The site on this lactadherin-like protein from Dendronephthya gigantea poses a mixed chemical problem: hydrophobic side chains lie between acidic residues and a cluster of arginines, and a nanobody has to cover them without burying an unpaired charge. All structures and outcomes here are computed predictions, not assay measurements.

Target sequence: MVNTIPCKAGEKTLGVEDNKKVKDSQLTSSSYWKTSHSAAYGRVFNHSGKWGRGWRAGIDNKNQWIQVDLGEKEVVSGIATQRGRYYQNHDHACLVKTYSVEHSLNGTTFESYKDGGVDKIFDGNSDYKTIVKNVLFPPITARYIRIHPVSWHVNICMRIELYGCY

Starting nanobody: DVQLVESGGGLVQPGGSLRLSCAASGDIYLIVRMGWYRQAPGKQRELVATISYFGLTNYADSVKGRFTISRDNAKNTVYLQMNSLRPEDTAVYYCNALMIDDEDDLLDYWGQGTLVTVSS

Predicted complex (target, then binder):
């Protein structure tokens, strides 16, 4: 029987939400639209952007990613994603519908997270309200996590949080 | 609209314990963070503890190790377990909820407060 619980001793957030735990310099991306949409804005509940919310890729294609440097090796058990906003009006919501995950210990050699030998495609956001958590089972031991958007609504934009094991 | 209802305050001896609860109800879209603040007579309201939707906690230094905040997202309820209470913890404790609406704008809500008195 396969156990679907990723952590034996419980699960915690890794604190991407809090720039005192995961500094802005620890968030990077392949590209960004404007400085107000850089990776540093890509944390859940970030509302500091004047016009937009979250990270927004500079170009909408499948070659984009946002990366978290956790500062040290962690056991990563889950990913939560939240929609963004690409411009100043409330109707300018954007979101990532599906994504894949890469991980690394050294920041240069990345491995894809797989299910049954193929890259795992996670269901992300599909509405403007829901914060979607996906479980990594088995969990990953990594320092660097990349989220690779595969499909999106309007633009690639997102805010993220990571979970780990005690 | 949104209402915050606190409970669990009261009179307790030094070294004792109390558990505060605060439930949010009404037109709730998403509660990003809940927390407890307190105000003693003649003092400014100060942070006690907060807990995010994801369980990320922050505590004032004066309560670390003695107070534990927890949250039930399904019930929109926050709890504060207060142990090893001291006379200095005497205050009105206010529940706070930081919410976003469907336009992703921040809204800040406060309860009416519950009195905690720690005296022999």
């Amino acid at each position: 029987m396969v156990n679907t619980i990723p952590c034996k001793a419980g699960e915690k957030t890794l604190g991407v939400e809090d720039n005192k735990k995961v500094k802005d310099s620890q968030l990077t991306s392949s590209s960004y639209w404007k400085t107000s949409h850089s990776a540093a804005y890509g944390r859940v509940f970030n509302h500091s952007g004047k016009w937009g919310r979250g990270w927004r890729a500079g170009i909408d294609n499948k070659n984009q990613w946002i990366q978290v440097d956790l500062g040290e090796k962690e056991v990563v058990s889950g990913i939560a994603t939240q929609r963004g906003r690409y411009y100043q009006n409330h109707d300018h919501a954007c979101l990532v519908k599906t994504y894949s995950v890469e991980h690394s210990l050294n920041g240069t050699t990345f491995e894809s997270y797989k299910d049954g030998g193929v890259d795992k495609i996670f269901d992300g956001n599909s509405d403007y309200k829901t914060i979607v958590k996906n479980v990594l089972f088995p969990p990953i031991t990594a320092r660097y996590i990349r989220i690779h958007p595969v499909s999106w609504h309007v633009n690639i934009c997102m805010r993220i949080e990571l979970y780990g094991c005690y | 609209d949104v209402q915050l209802v606190e409970s669990g305050g009261g009179l307790v001896q030094p070294g004792g314990s109390l558990r505060l609860s605060c439930a949010a109800s009404g037109d709730i879209y998403l509660i990003v963070r809940m927390g407890w603040y307190r105000q003693a007579p003649g003092k400014q309201r100060e942070l006690v503890a907060t807990i995010s939707y994801f369980g990320l906690t922050n505590y004032a230094d004066s309560v670390k190790g003695r107070f534990t905040i927890s949250r039930d997202n399904a019930k929109n309820t926050v709890y504060l377990q207060m142990n090893s209470l001291r006379p200095e913890d005497t205050a009105v404790y206010y529940c706070n909820a930081l919410m976003i609406d469907d336009e992703d704008d921040l809204l800040d809500y406060w309860g009416q407060g519950t009195l905690v008195t720690v005296s022999s």

Numbering is sequential along each chain, not by an antibody scheme. Changes are always to the binder, and the residues they touch are the target's. Binder positions 29–32 lie in CDR1, 52–58 in CDR2 and 100–107 in CDR3. Each round builds on the reference, the best design so far.

Round 1 makes Y29Q, V32Y, Y53H and G55A. The old Y29 rests on target K129, V32 on F45 and Y53 on F45 and I131, while G55 has no steady partner. Swapping these in is predicted to weaken binding. No reliable pose emerges, so disturbed packing around F45 is only a guess.

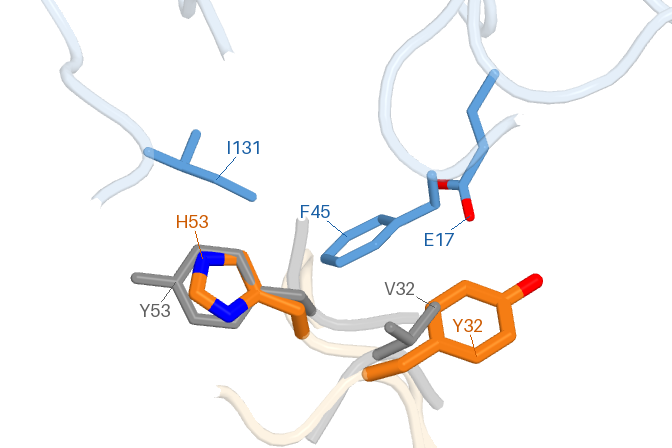
Y53H and V32Y beside target E17, F45 and I131, with old side chains gray, new ones orange and target residues blue. Only one of the repeated predictions is pictured each time, with dashes for its possible hydrogen bonds; the text goes by what most predictions agree on, which may be fewer bonds.

Round 2 tries Y29W, L30F, Y53R and D102T. Y29 touches target K129, L30 I131, and Y53 both F45 and I131; the D102 backbone hydrogen-bonds to R83. Against the reference, predicted binding is far worse. The complex cannot be modelled confidently, but arginine may suit that hydrophobic surface poorly.

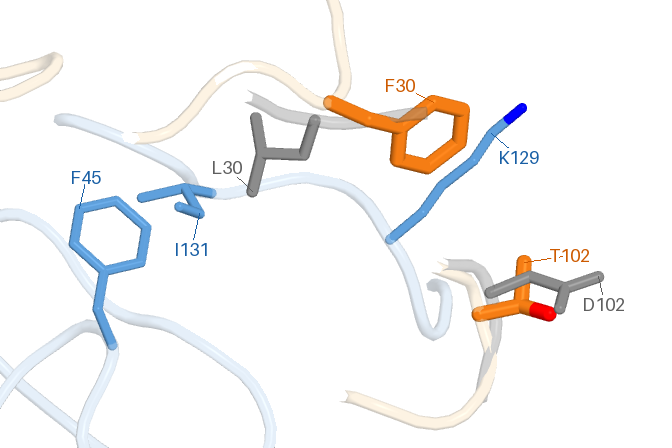
L30F and D102T with target F45, K129 and I131.

Round 3 combines Y29N, F54L, G55D and D104Y. Besides Y29 on target K129 and the unengaged G55, this alters F54, nestled among T13, V44, F45, A80, I131, E161 and Y163, and D104, salt-bridged to R53 and R159. The binder is likely much looser. Its placement is uncertain; losing the aspartate's charge is one possible cause.

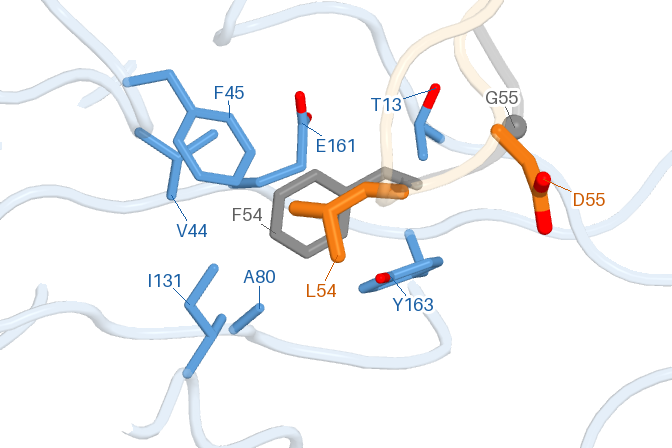
F54L and G55D with target V44, F45, I131 and Y163.

Round 4 brings Y29F, I100M and E103Y. Y29 lies on target K129, I100 on H47, and E103 hydrogen-bonds to H90. With these, the target is expected to be held more tightly, and all are carried forward. F29 stays on K129, M100 reaches F45, and Y103 lies against H90 with its backbone bonded to R85. Binder D104 gains salt bridges to R83 and R85 but loses its bonds to R53 and H47. A reseated CDR3 may explain the gain.

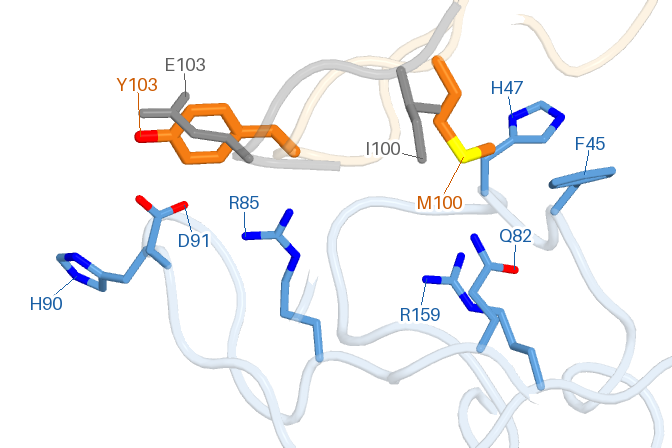
E103Y and I100M with target F45, H47, R85 and H90.

Round 5 introduces L30N, V32F, S52L and F54T. L30, V32 and F54 all touch target F45, and S52 hydrogen-bonds to E17. The computed effect on binding is strongly unfavorable. There is no trustworthy pose, though small polar residues at 30 and 54 would plausibly leave hydrophobic surface uncovered.

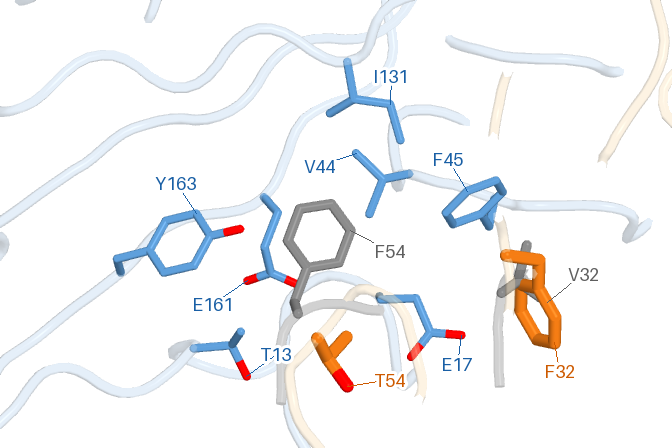
F54T and V32F with target E17, V44, F45 and I131.

Round 6 tests S52Q, L56V and L106F. S52 bonds to target E17, L56 covers T13, E17, D18 and K21, and L106 leans on H47. Predicted affinity sinks below the reference. F106 adds contact with F45, but Q52 loses E17, V56 only grazes the target, and binder Y53 and F54 leave F45. CDR2 appears to be unseated.

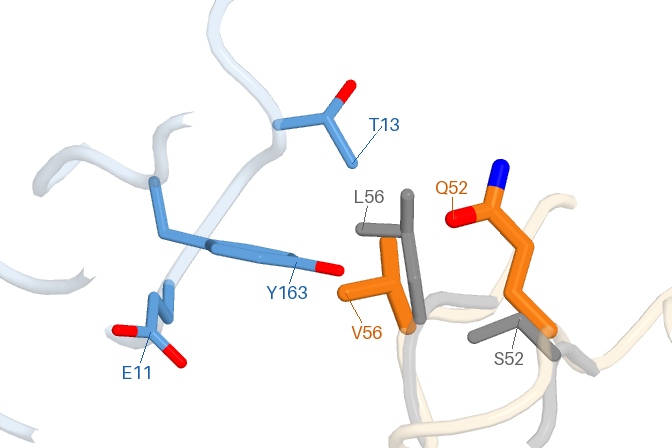
L56V and S52Q with target E11, T13 and Y163, the old binder overlaid on the new pose.

Round 7 makes F29L, D102T, D104R and L106A. F29 touches target K129 and L106 H47, the D102 backbone bonds to R83 and R85, and D104 pairs with R83, R85 and R159. The swaps leave a much weaker binder in the prediction. No dependable pose results; an arginine facing arginines suggests repulsion.

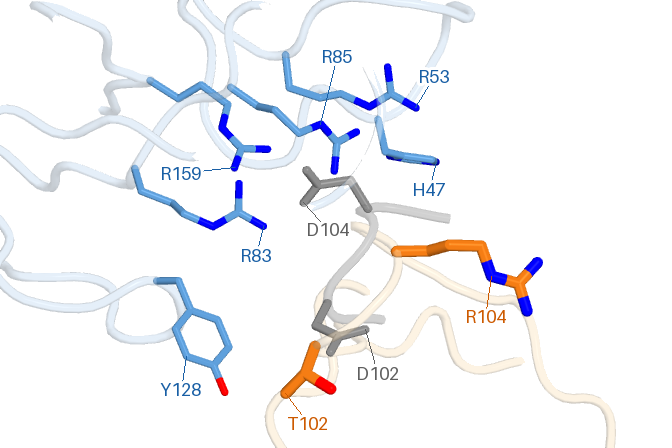
D102T and D104R with target R53, R83, R85 and R159.

Round 8 combines S52D, G55I, D104N and L106F. S52 bonds to target E17, G55 brushes T13, D104 pairs with the arginines and L106 touches H47. Modelled binding is worse than the reference's. The pose shifts: D52 loses E17, I55 finds no partner, F106 adds F45, and N104 hydrogen-bonds to R159 without salt bridges. An acid near E17 and a neutral residue among the arginines may both cost.

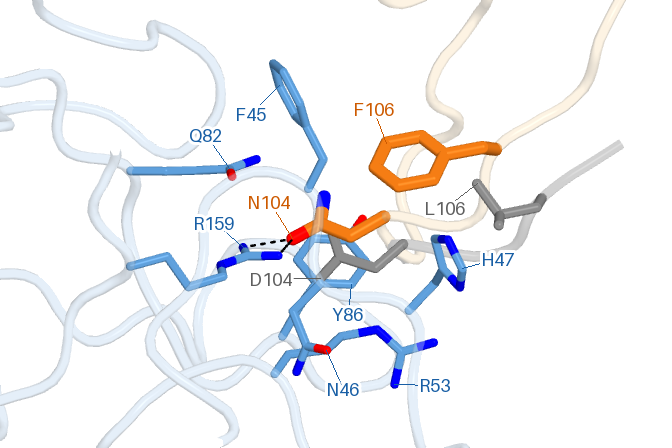
D104N and L106F with target F45, H47, R53 and R159.

Round 9 pairs Y53I with D104E. Y53 covers target F45 and I131, while D104 lies against R53 and bridges to R83, R85 and R159. This binder is likely looser. Yet I53 keeps the packing and E104 the salt bridges, so the contacts explain little, although binder L30 slips off I131.

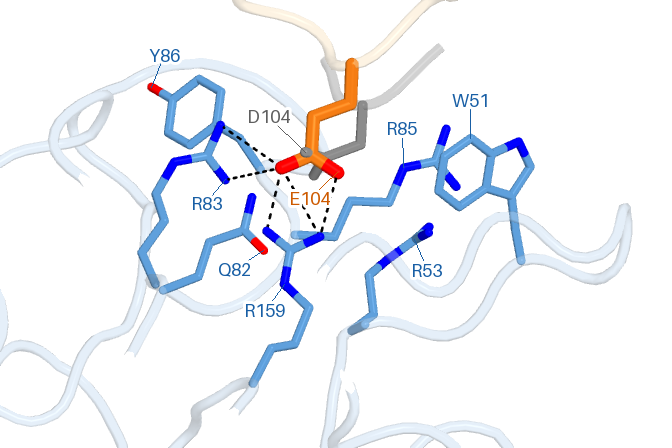
D104E with target R53, R83, R85 and R159.

Round 10 tries L30I and T57I. L30 sits on target F45 and I131, and T57 has no steady contact. With both adopted, the predicted hold is tighter, and they join the reference. I30 touches the same residues and I57 stays off the target, leaving the gain unexplained by contacts.

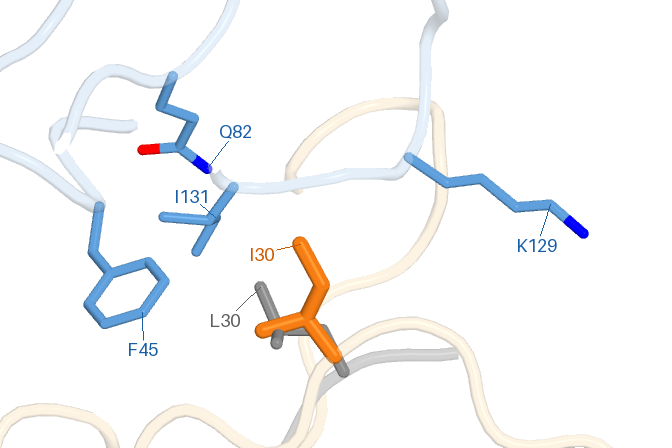
L30I with target F45, K129 and I131.

Round 11 brings Y53W, F54L, D104G and D105F. Y53 and F54 share target F45 and I131, D104 pairs with the arginines, and D105 skims R53. The expected effect on binding is unfavorable. W53 loses I131, L54 keeps most of its packing, and F105 finds W51. G104 forms no salt bridges, a probable cost.

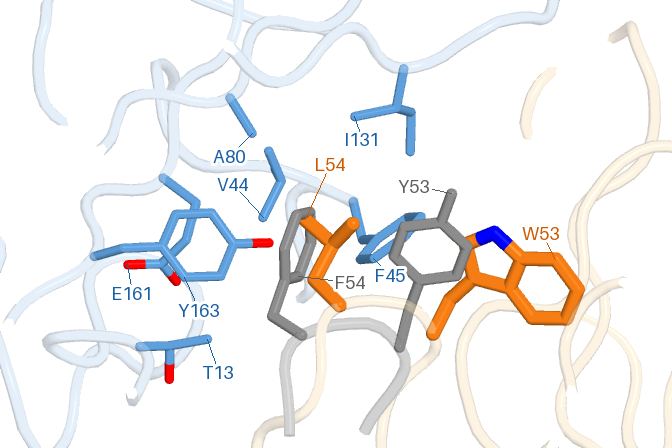
F54L and Y53W with target V44, F45, I131 and Y163.

Round 12 tests F54L, N58Y, D102G and L107Y. F54 fills its hydrophobic patch, the D102 backbone bonds to target R83 and R85, and N58 and L107 lack steady partners. Predicted affinity rises, making this the reference. L54 packs against V44, F45, I131 and E161 with a backbone bond to Y163, Y58 hydrogen-bonds to D18, G102 keeps R83, and Y107 stays free. The new bonds may help, but F54L also appears in designs predicted weaker, so credit belongs to the set.

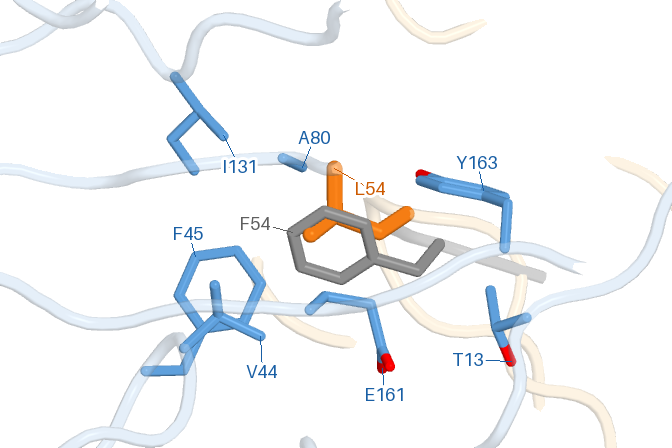
F54L with target V44, F45, I131, E161 and Y163.

Round 13 makes I30L, Y58N and G102Y. I30 touches target F45 and K129, Y58 bonds to D18, and the G102 backbone to R83. The swaps are predicted to leave an equally good binder, and the reference stands. L30 keeps F45 and N58 loses D18, while Y102 packs against Y128 and bonds to R83 and R85 through its backbone. Gains and losses may cancel.

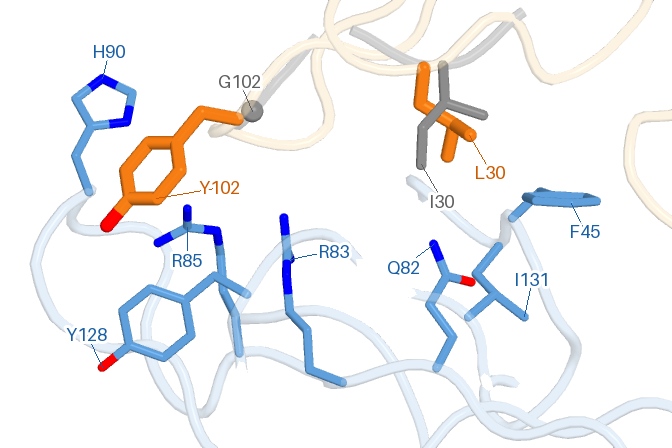
G102Y and I30L with target F45, R83, R85 and Y128.

Round 14 combines Y53L, G55E, L56Y and L106V. Y53 covers target F45 and I131, G55 brushes T13, L56 lies on E17 and K21, and L106 on H47. Computed binding is equivalent to the reference, which stays. L53 loses I131, E55 remains peripheral and V106 keeps H47. Y56 spreads over T13, G15 and E17 and bonds to D18, perhaps compensating.

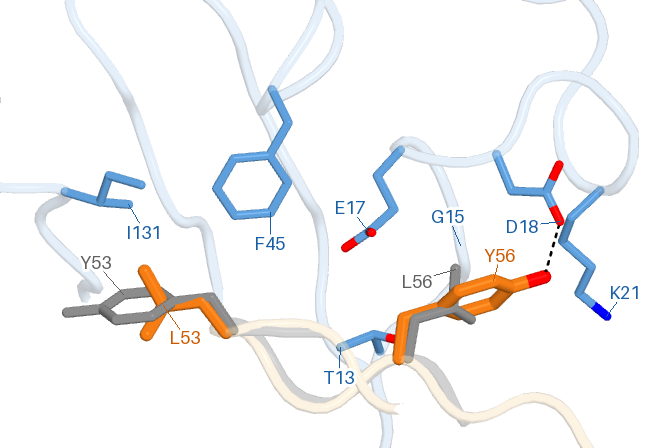
L56Y and Y53L with target T13, E17, D18 and F45.

Round 15 introduces F29Y, S52Y, L54M and G55N. F29 rests on target Y128 and K129, S52 bonds to E17, L54 occupies the patch around F45, and G55 grazes T13. The binder is likely far looser. No convincing pose forms; tyrosine may be too bulky for the serine's place.

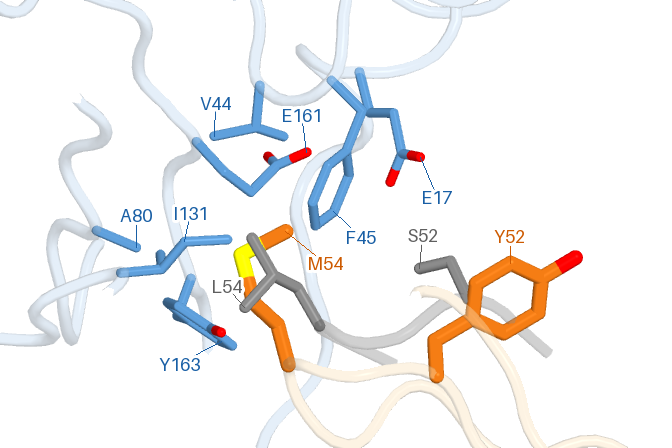
L54M and S52Y with target E17, V44, F45 and I131.

Round 16 pairs Y103L with D104F. Y103 lies on target N89 and H90 with a backbone bond to R85, and D104 bridges the arginines. With these, the target is expected to be held more weakly. L103 keeps only the backbone bond, and F104 lies against the arginines without pairing with them. Packing seems a poor substitute for charge here.

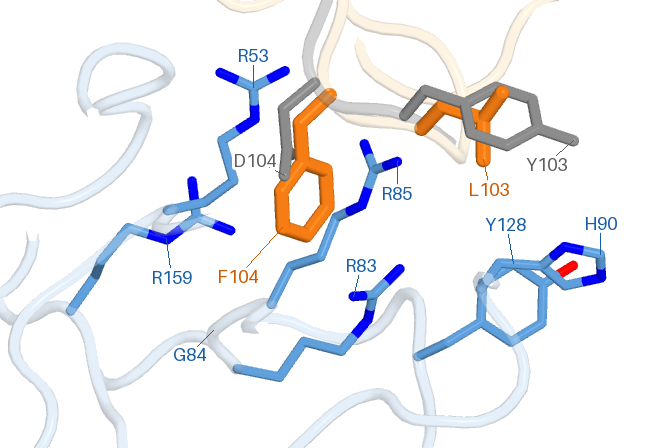
D104F and Y103L with target R83, R85, H90 and R159.

Round 17 tries Y53V, L56D and D105Y. Y53 covers target F45 and I131, L56 lies on E17 and K21, and D105 skims R53. The predicted effect is strongly unfavorable. V53 keeps only F45, D56 turns to bond with T13, Y105 finds nothing, and binder S52 loses E17. An acid beside E17 and D18 may push CDR2 out of place.

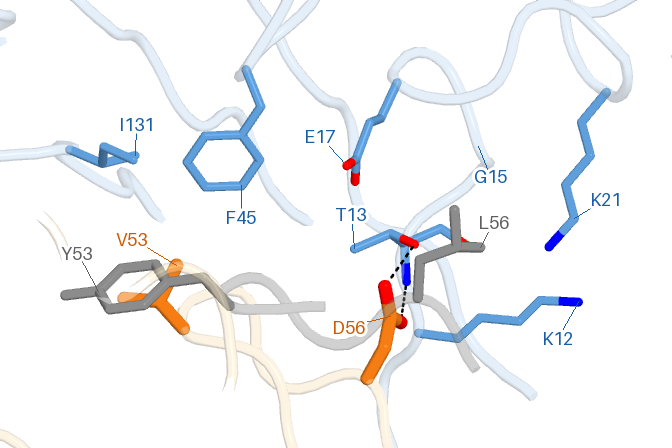
L56D and Y53V with target T13, E17, F45 and I131.

Round 18 makes L56N, G102E, Y103T and D104N. L56 touches target E17 and K21, the G102 backbone R83, Y103 N89, H90 and R85, and D104 the arginines. Affinity probably sinks far below the reference. N56 hydrogen-bonds to T13, E17 and E161, E102 to H90, T103 to R53, and N104 to H47 and R53. These bonds apparently cannot replace the salt bridges and aromatic packing.

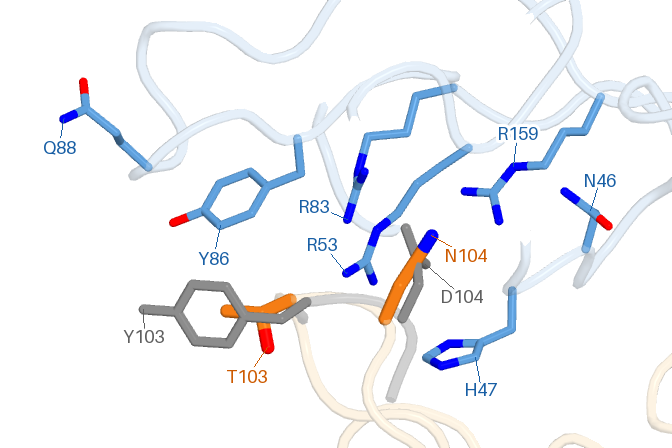
D104N and Y103T with target H47, R53, Y86 and R159.

The best design is that of round 12, carrying Y29F, L30I, F54L, T57I, N58Y, I100M, D102G, E103Y and L107Y. It is predicted to bind far better than the start, with moderate confidence in the modelled interface.

Final sequence: DVQLVESGGGLVQPGGSLRLSCAASGDIFIIVRMGWYRQAPGKQRELVATISYLGLIYYADSVKGRFTISRDNAKNTVYLQMNSLRPEDTAVYYCNALMMDGYDDLYDYWGQGTLVTVSS

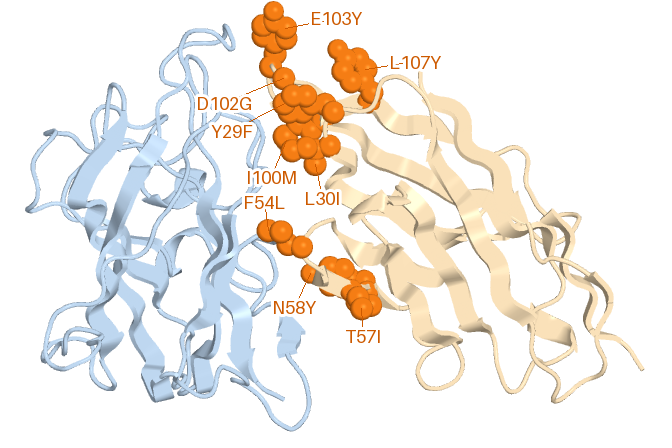
The whole final complex, target pale blue and binder pale orange, with side chains that differ from the start as orange spheres.

No change is tested alone, so the lessons rest on patterns. The predictions favor hydrophobic cover of target F45 and I131 by binder positions 30, 32, 53, 54 and 100, with leucine or phenylalanine at 54. They favor aspartate at 104, facing target R83, R85 and R159, and a small serine at 52, bonded to E17: every design replacing either is predicted weaker, even one with glutamate at 104. Around these they favor an aromatic at 29 on target K129, tyrosine at 103 on H90, and leucine or tyrosine at 56. Position 102 binds mainly through its backbone and accepts varied side chains. They disfavor polar residues on the hydrophobic patch, acids at 52 or 56, and neutral or positive residues at 104.